Nanobody variants against the response regulator MprA

The target was the bacterial response regulator MprA: MKILIAEDDWASRNLVQHALRKENHELVVTHDGREAWEAVQADDAPRLLILDWMMPEMDGLDLCRQIRENPELGHRYIIFLTSKSDVDEMIKAFDCGADDFLAKPFDQQELLARVRVGERILNLQRSLAQRVDELEGALSQVKRLQGLIPICSYCHKVRNDEDYWQRVEGYITERSEATFSHAICPECQEKIVKPQIEELRREQLERNAMKDSQSPRGKRQDVPGK

The starting nanobody, numbered sequentially along its chain, was: EVQVVESGGGLVQPGGSLRLSCAASGFTPGQRIAAIAWYRQAPGNQHERVAIIRSSGSTTYRDSVKGRFTISRDNAKNTGYLQMNSLKSEDTAVYYCATDVWDGPGSSDVDTYWGQGTQVTVSS

Predicted starting complex, target first:
Amino acid sequence: MKILIAEDDWASRNLVQHALRKENHELVVTHDGREAWEAVQADDAPRLLILDWMMPEMDGLDLCRQIRENPELGHRYIIFLTSKSDVDEMIKAFDCGADDFLAKPFDQQELLARVRVGERILNLQRSLAQRVDELEGALSQVKRLQGLIPICSYCHKVRNDEDYWQRVEGYITERSEATFSHAICPECQEKIVKPQIEELRREQLERNAMKDSQSPRGKRQDVPGK
Amino acid sequence: EVQVVESGGGLVQPGGSLRLSCAASGFTPGQRIAAIAWYRQAPGNQHERVAIIRSSGSTTYRDSVKGRFTISRDNAKNTGYLQMNSLKSEDTAVYYCATDVWDGPGSSDVDTYWGQGTQVTVSS
Repeated sequence: MKILIAEDDWASRNLVQHALRKENHELVVTHDGREAWEAVQADDAPRLLILDWMMPEMDGLDLCRQIRENPELGHRYIIFLTSKSDVDEMIKAFDCGADDFLAKPFDQQELLARVRVGERILNLQRSLAQRVDELEGALSQVKRLQGLIPICSYCHKVRNDEDYWQRVEGYITERSEATFSHAICPECQEKIVKPQIEELRREQLERNAMKDSQSPRGKRQDVPGK
Repeated sequence: EVQVVESGGGLVQPGGSLRLSCAASGFTPGQRIAAIAWYRQAPGNQHERVAIIRSSGSTTYRDSVKGRFTISRDNAKNTGYLQMNSLKSEDTAVYYCATDVWDGPGSSDVDTYWGQGTQVTVSS
């Protein structure tokens, strides 16, 4: 993971650098708050920050507030390094939006434990954001079928998302797993199919009667056409 | 390879002044000084940072030397200076220059180069 450190004391920085490099973290090293602020704004900037509390130009509290006041930077996990464990200072750190703090002197195992917590939280936030994005995409697909669908009053075609009119069957098939089968409803059976069958039956009976009148015994004078 | 050489130490009386120099050389293309710091160590004591000057120009001093010591840097010469005024016997120590070198802000690595130290002795 890429981690920013803002620490100018050689001993503290050396301890942090060696511990984090053993865990294959990439480090961005800065020496004061101004440099740290510039580094946070860079493309591909670190999301986990280890900040000395007391820094010239822009102290750790000021930097923390600035980061939190710029929501387009996204969430950063902020760990303060402090040589004081005063309750008032801890309250100030949490009030500015810091996520954790670590008192100096600290050991390597304590640092690594707190970094692992930060790493887990950043990974959970990324996973949550991805899942929200997937759910919003799925919901958008469902909404394409649930809203008001413009339908032509005359031909009953529906207007699709591209303002092109298409048959309802196509619209539904393109946007769902549904498929259509075809049958004849009872009303159309009575009003359309049944009368057509009766007409065909009548036509067949007339045709049969004409065959009988054309028996082999003799010709009769046929009526034209019909 | 980067090399750091201190100079300017010596013996002075209480209230006197010394100016220490920290000259860095041997940079590869792209390397820059991120910070120059002076540390000191008296016999029987742990080392302590006396002053630091950063690439931004900002400085920090140990409380015991504020107002008496001034750190500065000449970027054109890759040299840092520590002006020590109103020296006290408590200032007697070996003074070391530490130079932090990087390829610029956002570098994934910082290497620290130390000089051999220069003795400062304040005695009457």

All structures and binding effects described here were computed, not measured.

1. With D100W made in the starting nanobody, our first template, binding was predicted to be far poorer. In the binder's CDR3, D100 had formed a salt bridge with target R13 and a hydrogen bond with target H31. With tryptophan there, the complex could not be modeled reliably, probably because a bulky, neutral ring cannot replace a carboxylate beside arginine.

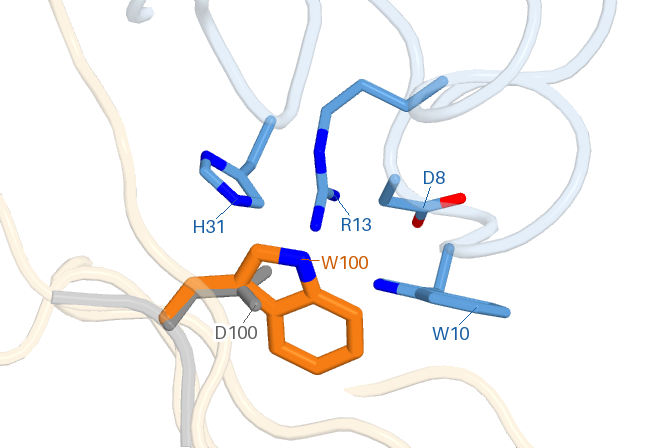
D100W laid onto the template's pose, with the old side chain gray, the new one orange, and target D8, W10, R13 and H31 blue. In every panel, a dashed line is a polar contact in that particular model; the text counts only contacts that most of the models share.

2. The predicted outcome of R54S was a large loss of binding. In CDR2, R54 had paired with target D8, hydrogen-bonded to the backbone of target H31, and rested against target H31, D32 and P56. Serine lacks that reach and charge, which may explain why, on this template, no dependable pose emerged.

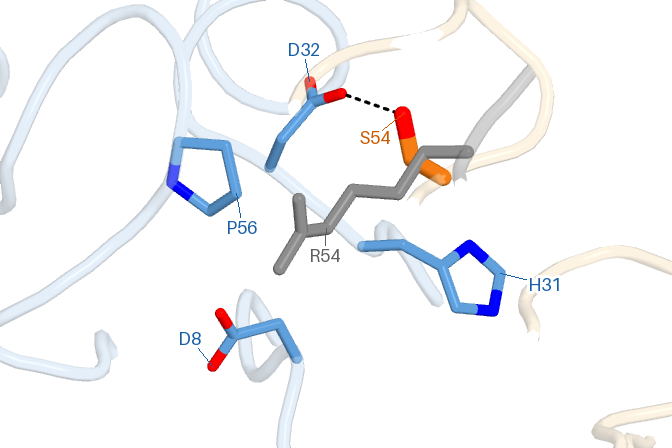
R54S with target D8, H31, D32 and P56.

3. Modeling suggested that R54W/S56Y greatly loosened binding relative to the template. These CDR2 mutations removed both the arginine that paired with target D8 and the serine that hydrogen-bonded to target D32, and the binder could not be placed with confidence. Two large aromatics may have crowded this acidic patch, though their effects were not separated.

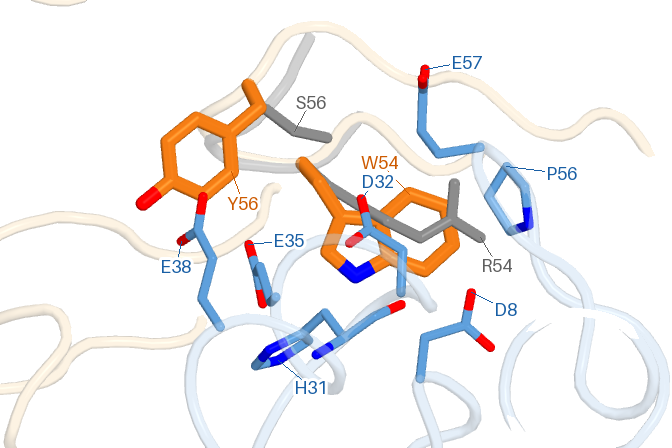
R54W/S56Y laid onto the template's pose, near target D8, H31, D32, E35 and E57.

4. Where D103R was made, predicted affinity climbed sharply, and this design became the template. In CDR3, D103 had made no lasting contact with the target. The new arginine lay near target R21, a pairing of like charges that does not explain the gain. Elsewhere, binder D109 began to pack against target L27, so the benefit may have come indirectly, through the way the loop sat.

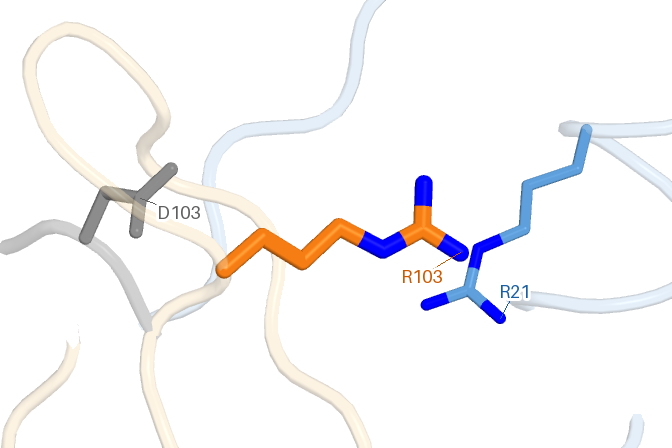
D103R near target R21, with the earlier binder laid onto the new pose.

5. R54S/S107Y registered as a rise in predicted affinity, and both mutations were carried forward. Binder S54 gave up the arginine's contacts and only grazed target E35, while position 107 in CDR3 had no consistent contact before or after. Binder A37 and A98 gained packing against target W10, and binder S58 a hydrogen bond to target E57. Meanwhile, binder Y39 and W114 lost contacts with target W10, as did binder I52 with target D8. Since R54S alone had fared so badly in design 2, its effect apparently depended on the surrounding sequence, which now included R103 and Y107.

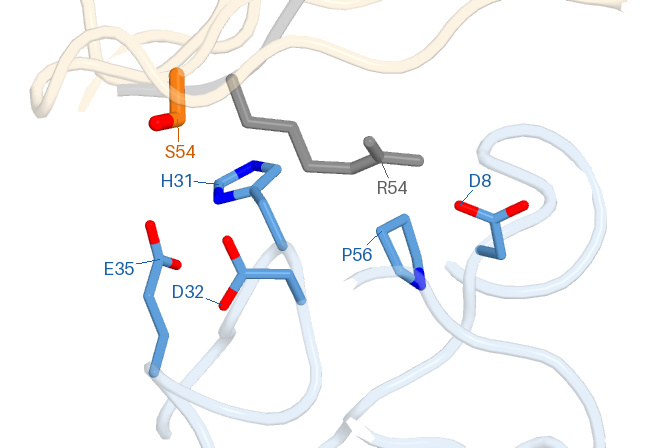
R54S with target D8, H31, D32, E35 and P56.

6. With S58R/S108I, binding was expected to be far poorer than the new template's. In CDR2, S58 had hydrogen-bonded to target E57. In CDR3, S108 had touched target V28 and paired backbone to backbone with target V29. The binder shifted, and neither new residue kept a stable contact. Arginine near an acid and isoleucine near a valine sound reasonable, but one or both may have been too large.

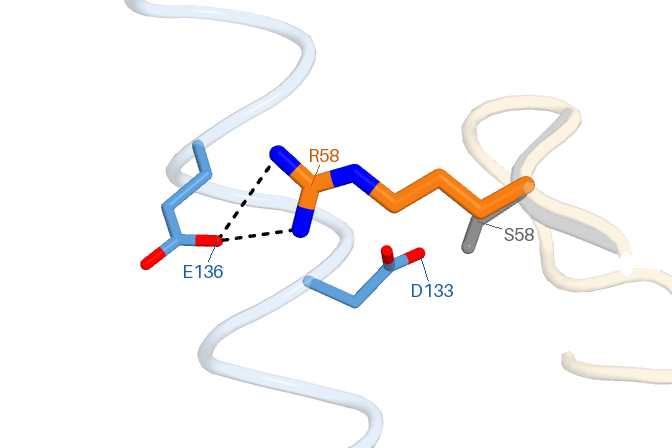
S58R with target D133 and E136, the earlier binder laid onto the new pose.

7. For I52H/D109Q, the computed outcome was a large loss of binding. In CDR2, I52 had leaned on target W10, while D109 in CDR3 had formed a salt bridge with target R21 and held target L27 through packing and a backbone hydrogen bond. No trustworthy pose remained. Losing the charge at 109, or putting a more polar ring beside the tryptophan, could each have contributed.

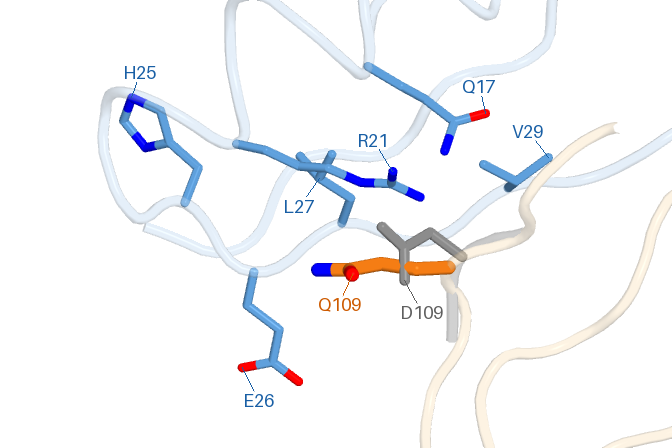
D109Q laid onto the template's pose, near target Q17, R21, L27 and V29.

8. The modeled complex suggested that S108R/D109P loosened binding greatly. Binder R108 only brushed target L27 and V29. Binder P109 still lay against L27, but proline has neither a charge for target R21 nor an amide hydrogen for backbone pairing. Binder Y107 took over the contacts with target V28 and V29, yet binder A37, A98 and D100 all lost their packing against target W10.

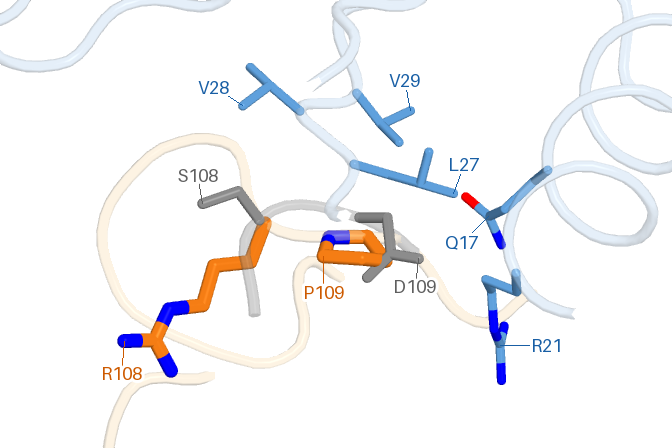
S108R/D109P with target Q17, R21, L27, V28 and V29.

9. Where I52Y/D111P was made, predicted affinity fell steeply. Binder position 52 left target W10, the tyrosine instead lying against target H31 and D32 and hydrogen-bonding to the latter. In CDR3, proline erased the salt bridge from D111 to target R21. The nanobody adopted a different pose, so the tyrosine's contacts were part of another arrangement and did not simply add to the old one.

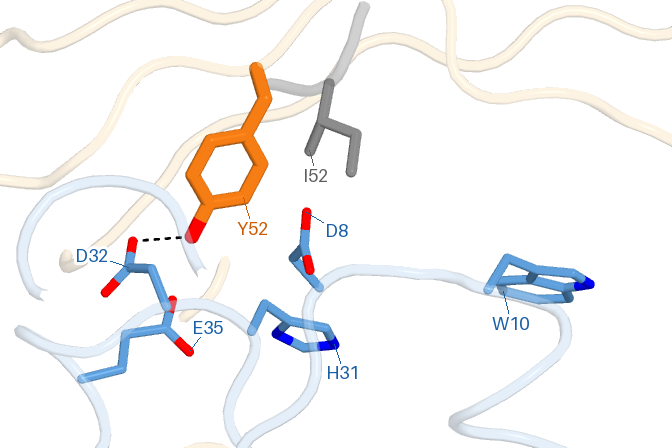
I52Y with target D8, W10, H31, D32 and E35.

10. With D100L/D109I, binding was predicted to be far poorer. Binder D100 had engaged target W10, R13 and H31, and binder D109 had engaged target R21 and L27. The variant gave no reliable complex. Although both aspartates had hydrophobic neighbors, greasy replacements presumably could not make up for the salt bridges to the target's arginines.

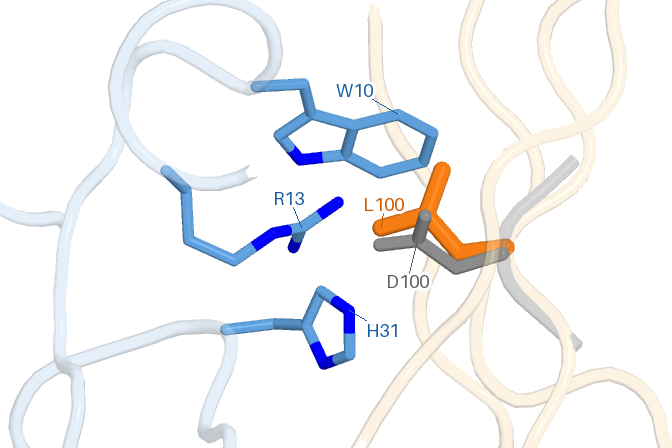
D100L laid onto the template's pose, near target W10, R13 and H31.

11. The predicted outcome of D100V/R103P was a large loss, with no convincing pose. Valine removed the carboxylate that bound target R13 and H31. Proline replaced an arginine that had rested against target R21, and may also have distorted CDR3. The blame could not be divided, but the result fitted a need for an acid at binder position 100.

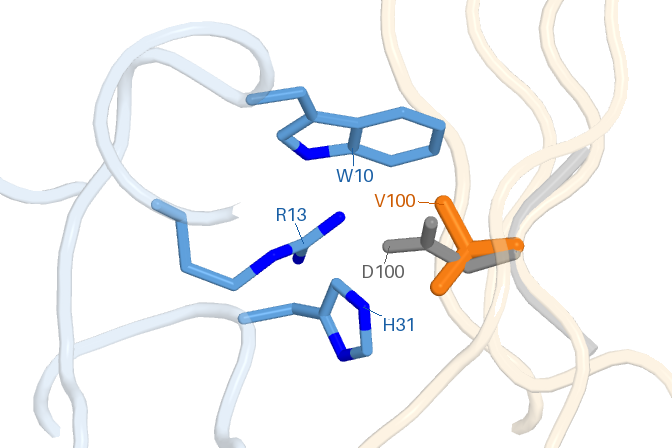
D100V laid onto the template's pose, near target W10, R13 and H31.

12. The modeled complex suggested that A98M/S108V tightened binding, and this design became the template. At the base of CDR3, M98 packed against target W10 as alanine had, perhaps covering more of the ring. Binder V108 kept the backbone hydrogen bond to target V29, in keeping with valine's preference for extended strands, though the packing against target V28 was gone. Binder Y39 regained its bond to the W10 backbone, I52 returned to target D8, and S56 added a backbone hydrogen bond to target E35, while binder A37 and D100 no longer packed against W10. Neither mutation was tried alone.

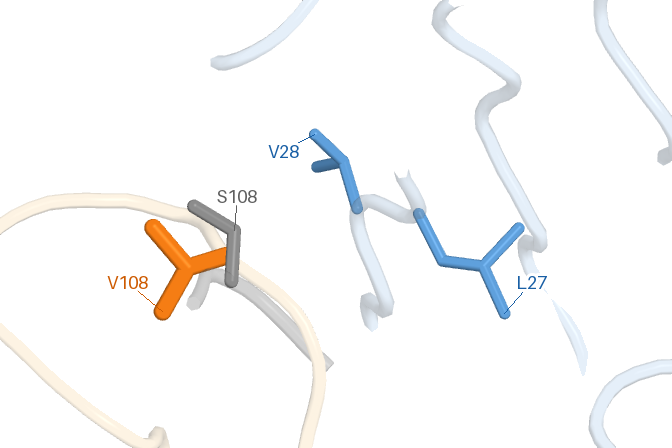
S108V with target L27 and V28.

13. S55P/D111P registered as a steep drop in predicted affinity. In CDR2, S55 had hydrogen-bonded to target E35 through both backbone and side chain, and binder D111 had paired with target R21. The variant could not be docked with confidence. Proline offers none of that chemistry and also restricts the backbone, so either mutation could have been responsible.

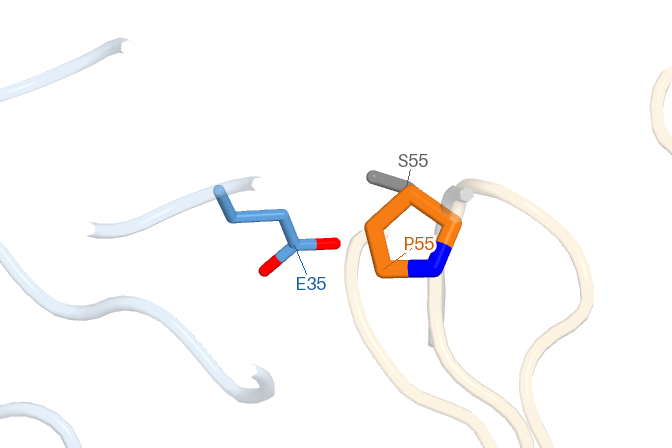
S55P laid onto the template's pose, near target E35.

14. Where S54A/D109G was made, computed affinity fell sharply. Binder A54 lost the serine's hydrogen bond to target D32 and made only glancing contacts. Binder G109 kept the backbone bond to target L27, but lost the packing there, the salt bridge to target R21 and the hydrogen bond to target Q17. Pairing with target V29 also slipped from binder V108 to Y107. Backbone contacts apparently could not compensate for the missing side chains.

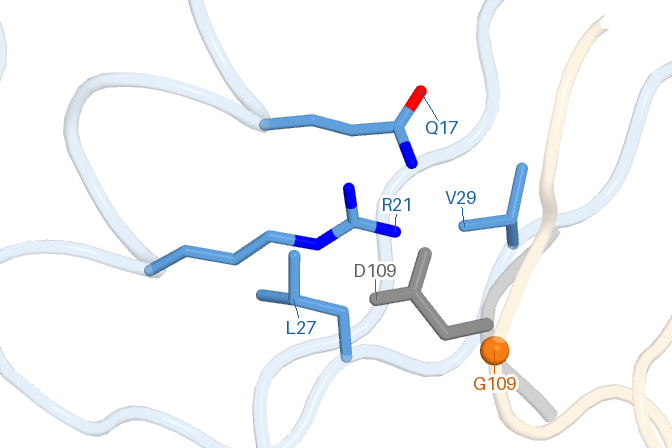
D109G with target Q17, R21, L27 and V29.

The best overall was design 12, which carried R54S/A98M/D103R/S107Y/S108V and was predicted to bind far better than the start, with a confidently modeled interface: EVQVVESGGGLVQPGGSLRLSCAASGFTPGQRIAAIAWYRQAPGNQHERVAIISSSGSTTYRDSVKGRFTISRDNAKNTGYLQMNSLKSEDTAVYYCMTDVWRGPGYVDVDTYWGQGTQVTVSS

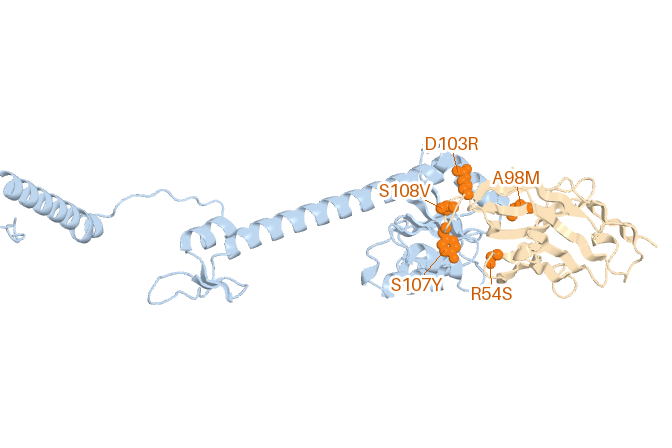
The final complex, with the target pale blue, the binder pale orange, and side chains that differ from the start as orange spheres.

So what did MprA want from a binder? The predictions favored acids in CDR3 facing the target's helical arginines: binder D100 for R13, and binder D109 and D111 for R21. They also favored backbone pairing from binder V108 and D109 to target V29 and L27. Target W10 was met by hydrophobic packing from binder M98, T112 and W114, and target D8 by a salt bridge from framework R49.

At the target's acidic patch of D32, E35 and E57, the favored design used small hydrogen-bonding serines at binder positions 54, 55, 56 and 58, with binder Y107 lying against target T30, E35, E38 and A39. Arginine was strongly preferred to aspartate at binder position 103, for reasons the contacts left unclear.

The predictions argued against removing the binder's acids at 100, 109 or 111, putting proline in the contacting loops, or adding bulk to CDR2. Most of those warnings came from paired mutations, so they applied more firmly to the combinations than to any one residue.